# Substitutions in a minibinder against an ASCH domain-containing protein

The target was an ASCH domain-containing protein from Alphaproteobacteria.

Target sequence: MVAYSFAPMFAEAVASLAKRQTVRAFRKRHARPGEALQLYTSMRTRSCRKLLAVDPVCVDLRHILIAHGALQPLFISIEGRDLDRDEIEAFAIADGFGGGAEPDGLAADRMADFWLRHHGAESFGGVVIRWEPRA

Starting binder: DEDEEILGLLFKIFVRKFVKKYGMKPVIKVPLPNGFFMIFESEDAEAFLTFVRLENGKYRVILLLNYKDKNGNIKNKSKEKILTEEEIRKEAQ

Computed backbone of the complex, before any changes:
């Protein structure tokens, strides 16, 4: 069983299951398919809370590369398969960068801006973890 | 070992092509589980190159080229090639 913490900006999306994936740096242990996940927000504060009443199950763990170009701000490759423009947009929406029912601009651009601010312009190598609610 | 040798040859082929033929500089090289990824850049263009070894022993090379045309519009081209070790060795020499 593995725990993941989310910034407050993602809490509602995780709690509603609109966001069912997260990208994380490499570490000794990530959730594997079949394992339960504990998902929290604000883990080191008084606002710490569990985002889902029933722990969801990991369904996928894959290596991911995120990179940034001057002309294409967000580039994604998952285990050597490069995502096309529409797939990148869908990935960004699934990762919590959607704009509601009528989004202004592209989710990919919002994700690229967030990623650049928090990780810089260097490429990022890590994993993408996906989960589903228990049946 | 042999997989690293072949990926090394692919790296040399494409570095030479993009640097010498297209005047683009490599800015990133990152390892992948079974290959590597590169970005090349020039003033008006960028290239994303992904190289991976497939389960069948062949190699997939994927190029995404983004560039500005004369009107400033961003255009792209994507190309994929599946290569054998023999083809890679021939191209490297």
């Amino acid at each position: 069983m593995v725990a993941y913490s989310f910034a407050p900006m993602f809490a509602e999306a995780v709690a509603s299951l609109a966001k069912r994936q997260t990208v994380r740096a490499f570490r000794k242990r990530h959730a594997r398919p079949g394992e339960a996940l504990q998902l929290y927000t604000s883990m080191r504060t008084r606002s710490c809370r569990k985002l889902l009443a029933v722990d969801p199950v990991c369904v996928d763990l894959r290596h991911i590369l995120i990179a940034h170009g001057a002309l294409q701000p967000l580039f994604i490759s998952i285990e050597g398969r490069d995502l096309d423009r529409d797939e990148i947009e869908a990935f960004a929406i699934a990762d919590g960068f959607g704009g509601g029912a009528e989004p202004d601009g592209l989710a990919a651009d919002r994700m690229a801006d967030f990623w650049l601010r928090h990780h810089g312009a260097e490429s990022f190598g890590g994993v993408v973890i996906r989960w589903e609610p228990r049946a | 070992d042999e997989d690293e040798e072949i990926l090394g040859l692919l790296f040399k082929i494409f570095v030479r092509k993009f640097v010498k033929k297209y005047g683009m500089k490599p800015v990133i090289k990152v390892p992948l589980p079974n290959g590597f990824f590169m970005i090349f850049e020039s003033e008006d263009a960028e290239a994303f190159l992904t190289f991976v070894r497939l389960e069948n022993g062949k190699y997939r090379v994927i190029l995404l080229l983004n560039y500005k045309d004369k009107n400033g519009n961003i255009k792209n081209k994507s190309k994929e090639k599946i290569l054998t070790e023999e083809e890679i060795r021939k191209e490297a020499q």

None of these binders was made or assayed; all structures and binding effects are predictions.

## 1. I39Y, T50V

Introducing I39Y and T50V into the starting binder, the first template, made predicted binding much weaker. Binder I39, on strand 2, had grazed target A67 and H68, while T50, on strand 3, lay against target G80 and hydrogen-bonded to D82. Valine lacks the hydroxyl for that bond, a possible cost, but the variant could not be placed reliably on the target.

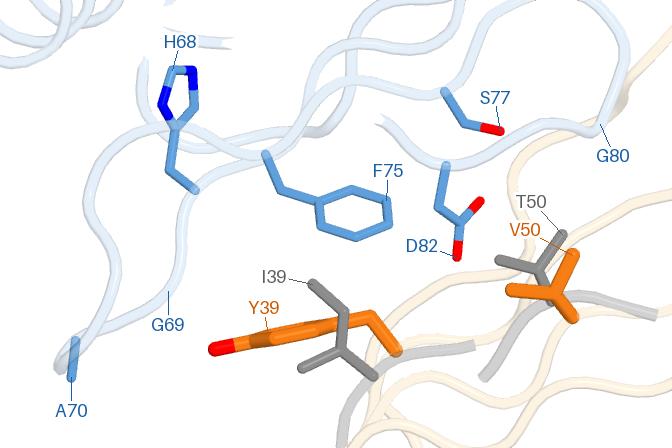
T50V and I39Y overlaid on the template pose, with old side chains gray, new ones orange and target residues, including H68, G80 and D82, blue. The close-ups each come from a single predicted structure, whose polar contacts are dashed; only those that persist from model to model count as bonds in the text.

## 2. K29L, I39Y, T50V

With K29L, I39Y and T50V, predicted binding was again far weaker than for the template. Binder K29, on strand 1, had no persistent target contact, and replacing it did not restore a dependable pose alongside the other two substitutions.

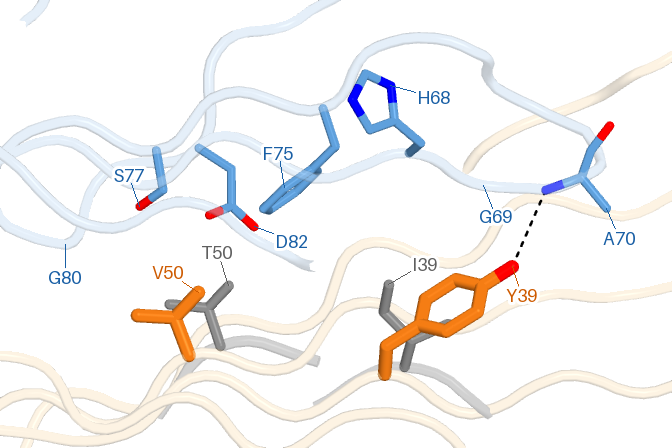
T50V and I39Y with target H68–A70, F75, G80 and D82.

## 3. I39V, T50L

The pair I39V and T50L greatly weakened predicted binding. Valine shortened a side chain that only just reached target A67 and H68, and leucine could not hydrogen-bond to target D82. With the pose uncertain, neither change could be singled out.

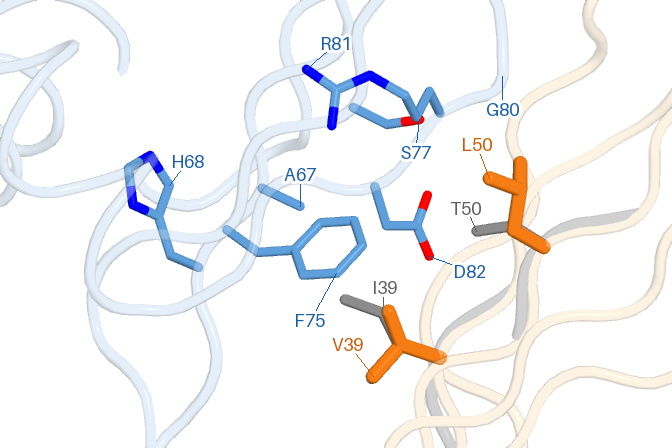
T50L and I39V overlaid on the template pose near target A67, H68, G80 and D82.

## 4. K29L, I39Y

Predicted binding was stronger with K29L and I39Y, and this variant became the template. Binder Y39 rested on target G69 and hydrogen-bonded to the backbone of A70, while binder L29 made no lasting contact. Tyrosine's longer reach and hydroxyl plausibly suited this target loop, although I39Y was not tried alone. The variant differed from that of step 2 only at position 50, showing that T50V was costly in this background.

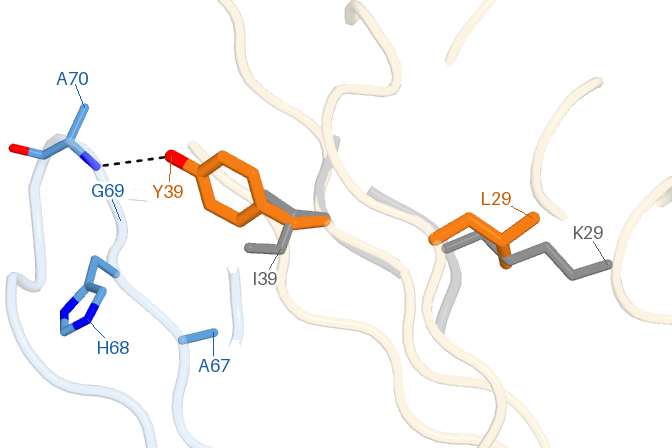
I39Y and K29L with target A67–A70.

## 5. V30T, Y39E, E46L

Combining V30T, Y39E and E46L gave much weaker predicted binding. In the template, binder V30 touched target L65, and E46, on strand 3, lay against target G69 and L71 while hydrogen-bonding to the backbone of A70, L71 and Q72. A carboxylate can accept bonds from successive backbone amides, whereas leucine cannot. That loss, or removal of the Y39 ring, may explain why no reliable complex emerged.

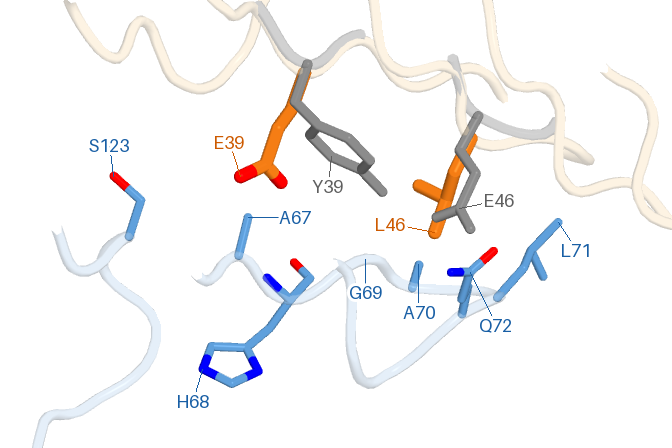
E46L and Y39E overlaid on the template pose beside target A67–Q72.

## 6. P33L, Y39E, N66K

Predicted binding became far weaker with P33L, Y39E and N66K. The binder's loop residue P33 had contacted target H63, and N66, on strand 4, had met target L71 and hydrogen-bonded to Q72. Lysine may have been too long to keep that bond, but Y39 was also lost and the pose was unresolved.

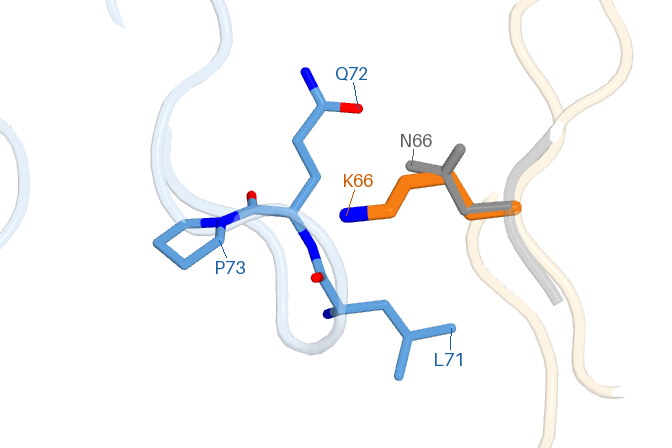
N66K overlaid on the template pose near target L71, Q72 and P73.

## 7. Y39E, K68I

Y39E with K68I also left predicted binding much weaker. Binder K68 had lain against target L71, and Y39 against target G69. All the Y39E variants lacked a credible pose, consistent with glutamate replacing neither tyrosine's ring nor its hydrogen-bond donor, though each carried other substitutions.

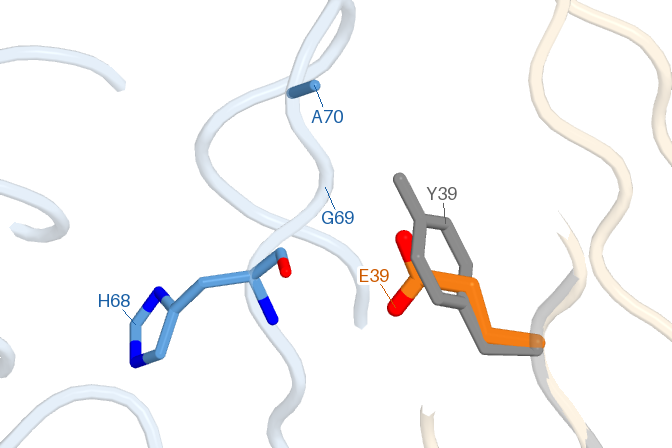
Y39E overlaid on the template pose beside target H68, G69 and A70.

## 8. F37A, I62R

After F37A and I62R, predicted binding was far weaker. Binder F37, on strand 2, had covered a hydrophobic patch of target L65, A67 and F75, while binder I62 touched target D82. Alanine probably left the patch underfilled. Arginine could in principle pair with D82, but no trustworthy pose supported this.

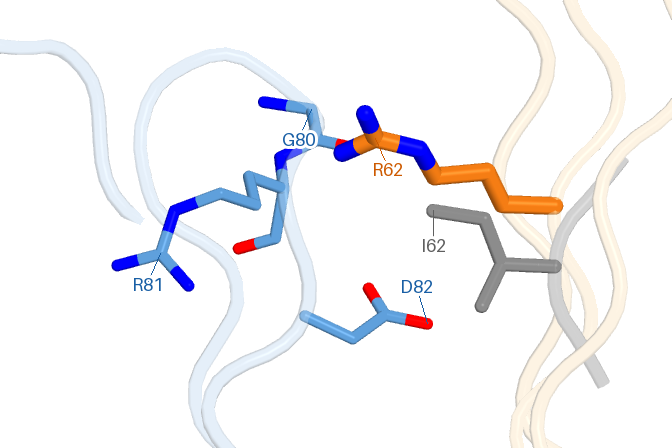
I62R with target G80, R81 and D82.

## 9. E46K, F48Y

E46K and F48Y produced much weaker predicted binding and a different pose. Binder F48 had sat against target G69, Q72 and F75, whereas Y48 met target L65, F124 and G125. Binder K46 formed a salt bridge with target E122 in place of glutamate's bonds to the A70–Q72 backbone. Charge reversal may have released that anchor, and the new contacts evidently did not compensate.

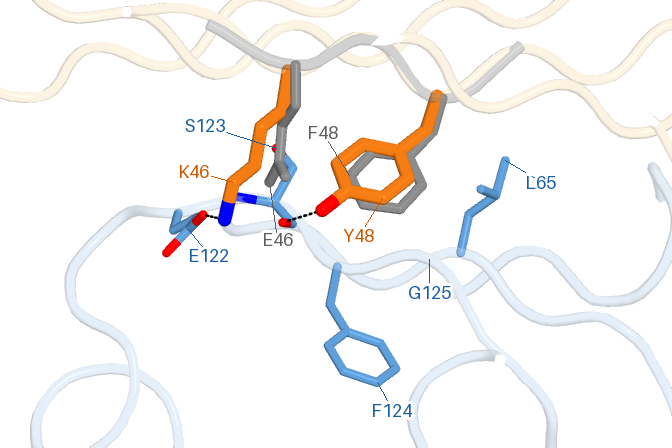
F48Y and E46K with target L65 and E122–G125, the old binder overlaid on the new pose.

## 10. L32V, I74A

The substitutions L32V and I74A sharply weakened predicted binding. Binder L32 had touched target L65 in the starting design but had no stable contact in the template, where binder I74, on strand 5, lay against target L71. Reduced hydrophobic cover of L71 was a possible cause, although the variant's placement was uncertain.

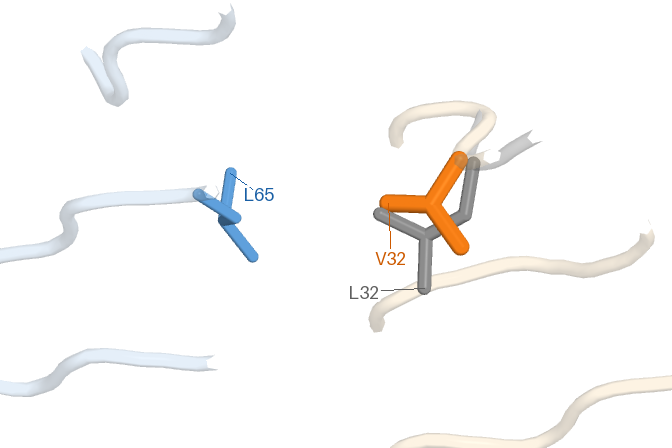
L32V overlaid on the template pose near target L65.

## 11. F37V, D44G, L64F

Much weaker predicted binding followed F37V, D44G and L64F. Binder F37 and L64 had both contacted target F75, while D44, in a binder loop, only brushed target L71. Shrinking one partner of F75 and enlarging another may have spoiled the fit, and glycine may have loosened the loop; no reliable pose was available to distinguish these effects.

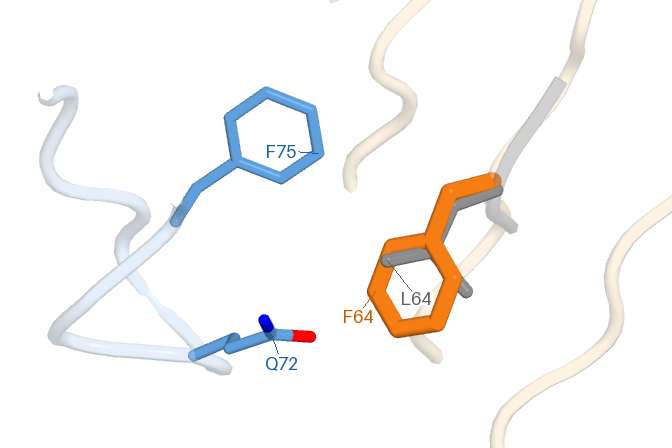
L64F overlaid on the template pose beside target Q72 and F75.

## 12. F48V, N66L

With F48V and N66L, predicted binding was far weaker. Valine removed the binder ring that spanned target G69, Q72 and F75, and leucine removed the amide bonded to Q72. The lack of a settled pose suggested that hydrophobicity alone could not replace shape and hydrogen bonding here.

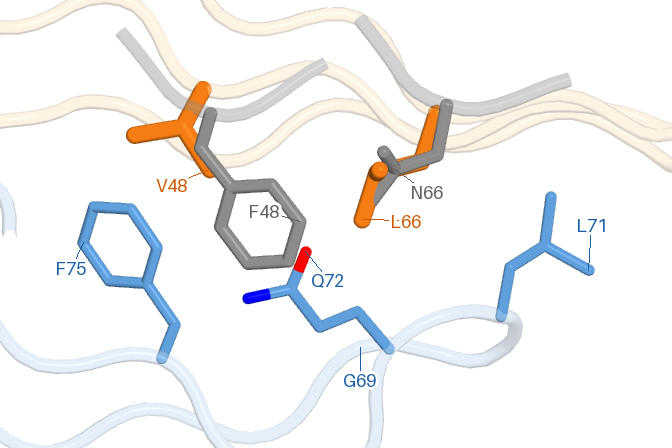
N66L and F48V overlaid on the template pose with target G69, L71, Q72 and F75.

## 13. E46N, F48A, T50I

Together, E46N, F48A and T50I made predicted binding much weaker. Binder strand 3 lost the carboxylate facing target A70–Q72, the ring against F75 and the hydroxyl bonded to D82. Any of these losses could have contributed, and no convincing complex was obtained.

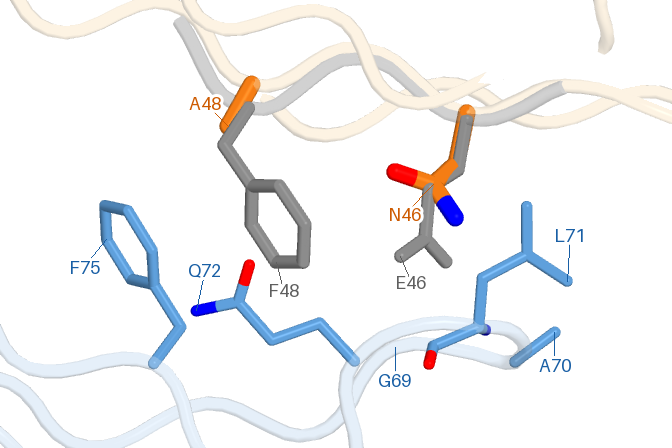
E46N and F48A overlaid on the template pose near target G69–Q72 and F75.

## 14. L63V, K90E

L63V and K90E gave stronger predicted binding, and both entered the template. Neither binder position, on strand 4 and helix 2 respectively, contacted the target consistently before or after. The contacts therefore did not explain the gain.

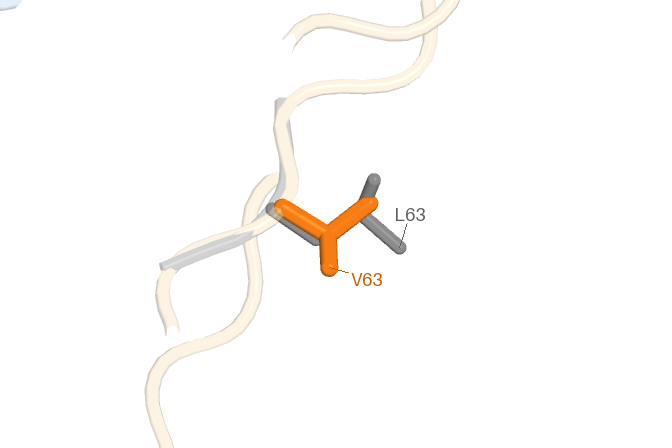
L63V, with no target residue near enough to be drawn.

## 15. F37L, N66L

Predicted binding was much weaker after F37L and N66L. Leucine offered less surface than binder F37 for target L65, A67 and F75, and could not reproduce the bond from binder N66 to target Q72. Either could have mattered, as the pose was undetermined.

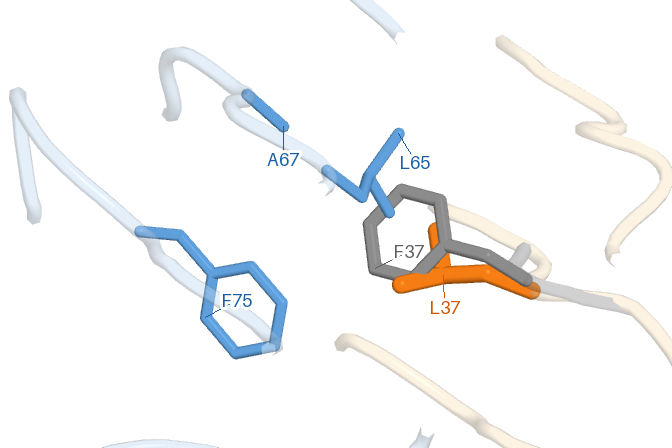
F37L overlaid on the template pose with target L65, A67 and F75.

## 16. F11R, T50V, N76S

The combination of F11R, T50V and N76S strengthened predicted binding and was retained. Binder V50 gave up the hydrogen bond to target D82, kept its contact with G80 and gained one with F75. Binder position 11, on helix 1, had no regular target contact in either form, and S76 lost N76's marginal contact with target R85.

Elsewhere, binder P33, F37 and R60 gained contacts with target F26, S123 and R81, respectively, while binder I62 left target D82. Because T50V had been costly earlier, its effect appeared to depend on the surrounding sequence, perhaps through a small shift in packing. No single substitution could be credited.

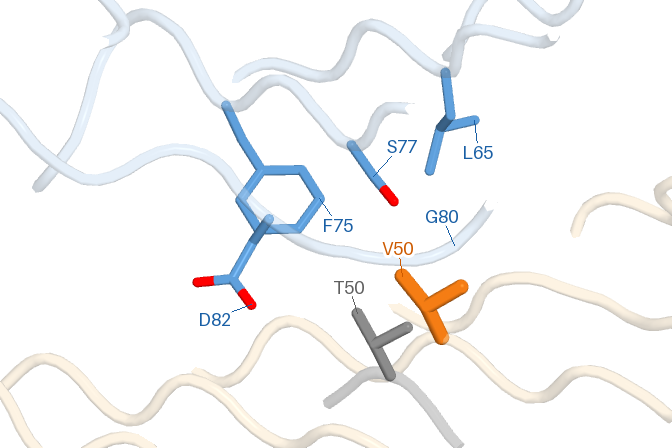
T50V with target L65, F75, S77, G80 and D82.

## Final design and target preferences

Step 16 gave the best design, carrying F11R, K29L, I39Y, T50V, L63V, N76S and K90E. Its interface was modelled with confidence, and its predicted binding was far stronger than that of the starting binder.

Final binder: DEDEEILGLLRKIFVRKFVKKYGMKPVILVPLPNGFFMYFESEDAEAFLVFVRLENGKYRVIVLLNYKDKNGNIKSKSKEKILTEEEIREEAQ

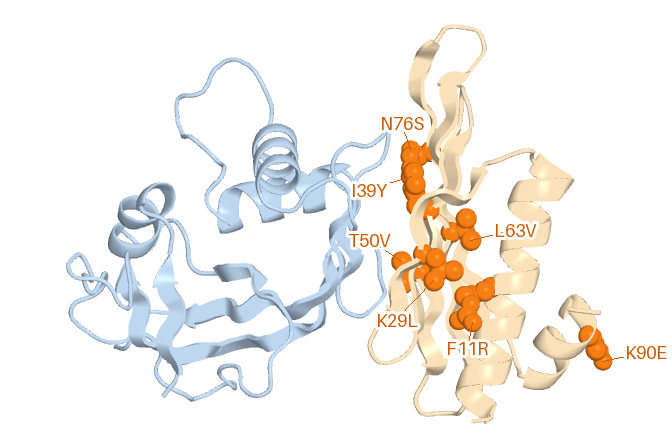
The final complex, with the target pale blue, the binder pale orange and side chains that differ from the start as orange spheres.

The predictions favored hydrophobic cover of target L65, A67 and F75, supplied by aromatic F37 and F48 and aliphatic L64 on the binder's strands. At the target's G69–Q72 loop, they favored hydrogen bonds from binder Y39, E46 and N66, with binder K68 and I74 against target L71. At the edges, binder P33 met target F26 and H63, and binder E80 formed a salt bridge with target R81. Binder R60 bonded to the backbone of target E79 despite lying near the like-charged R81. Binder position 50 suited threonine or valine, depending on context.

The predictions disfavored variants that shrank binder F37, F48 or I74, put glutamate at position 39, or replaced E46 or N66. These substitutions always came in combination, so their individual costs remained inferences.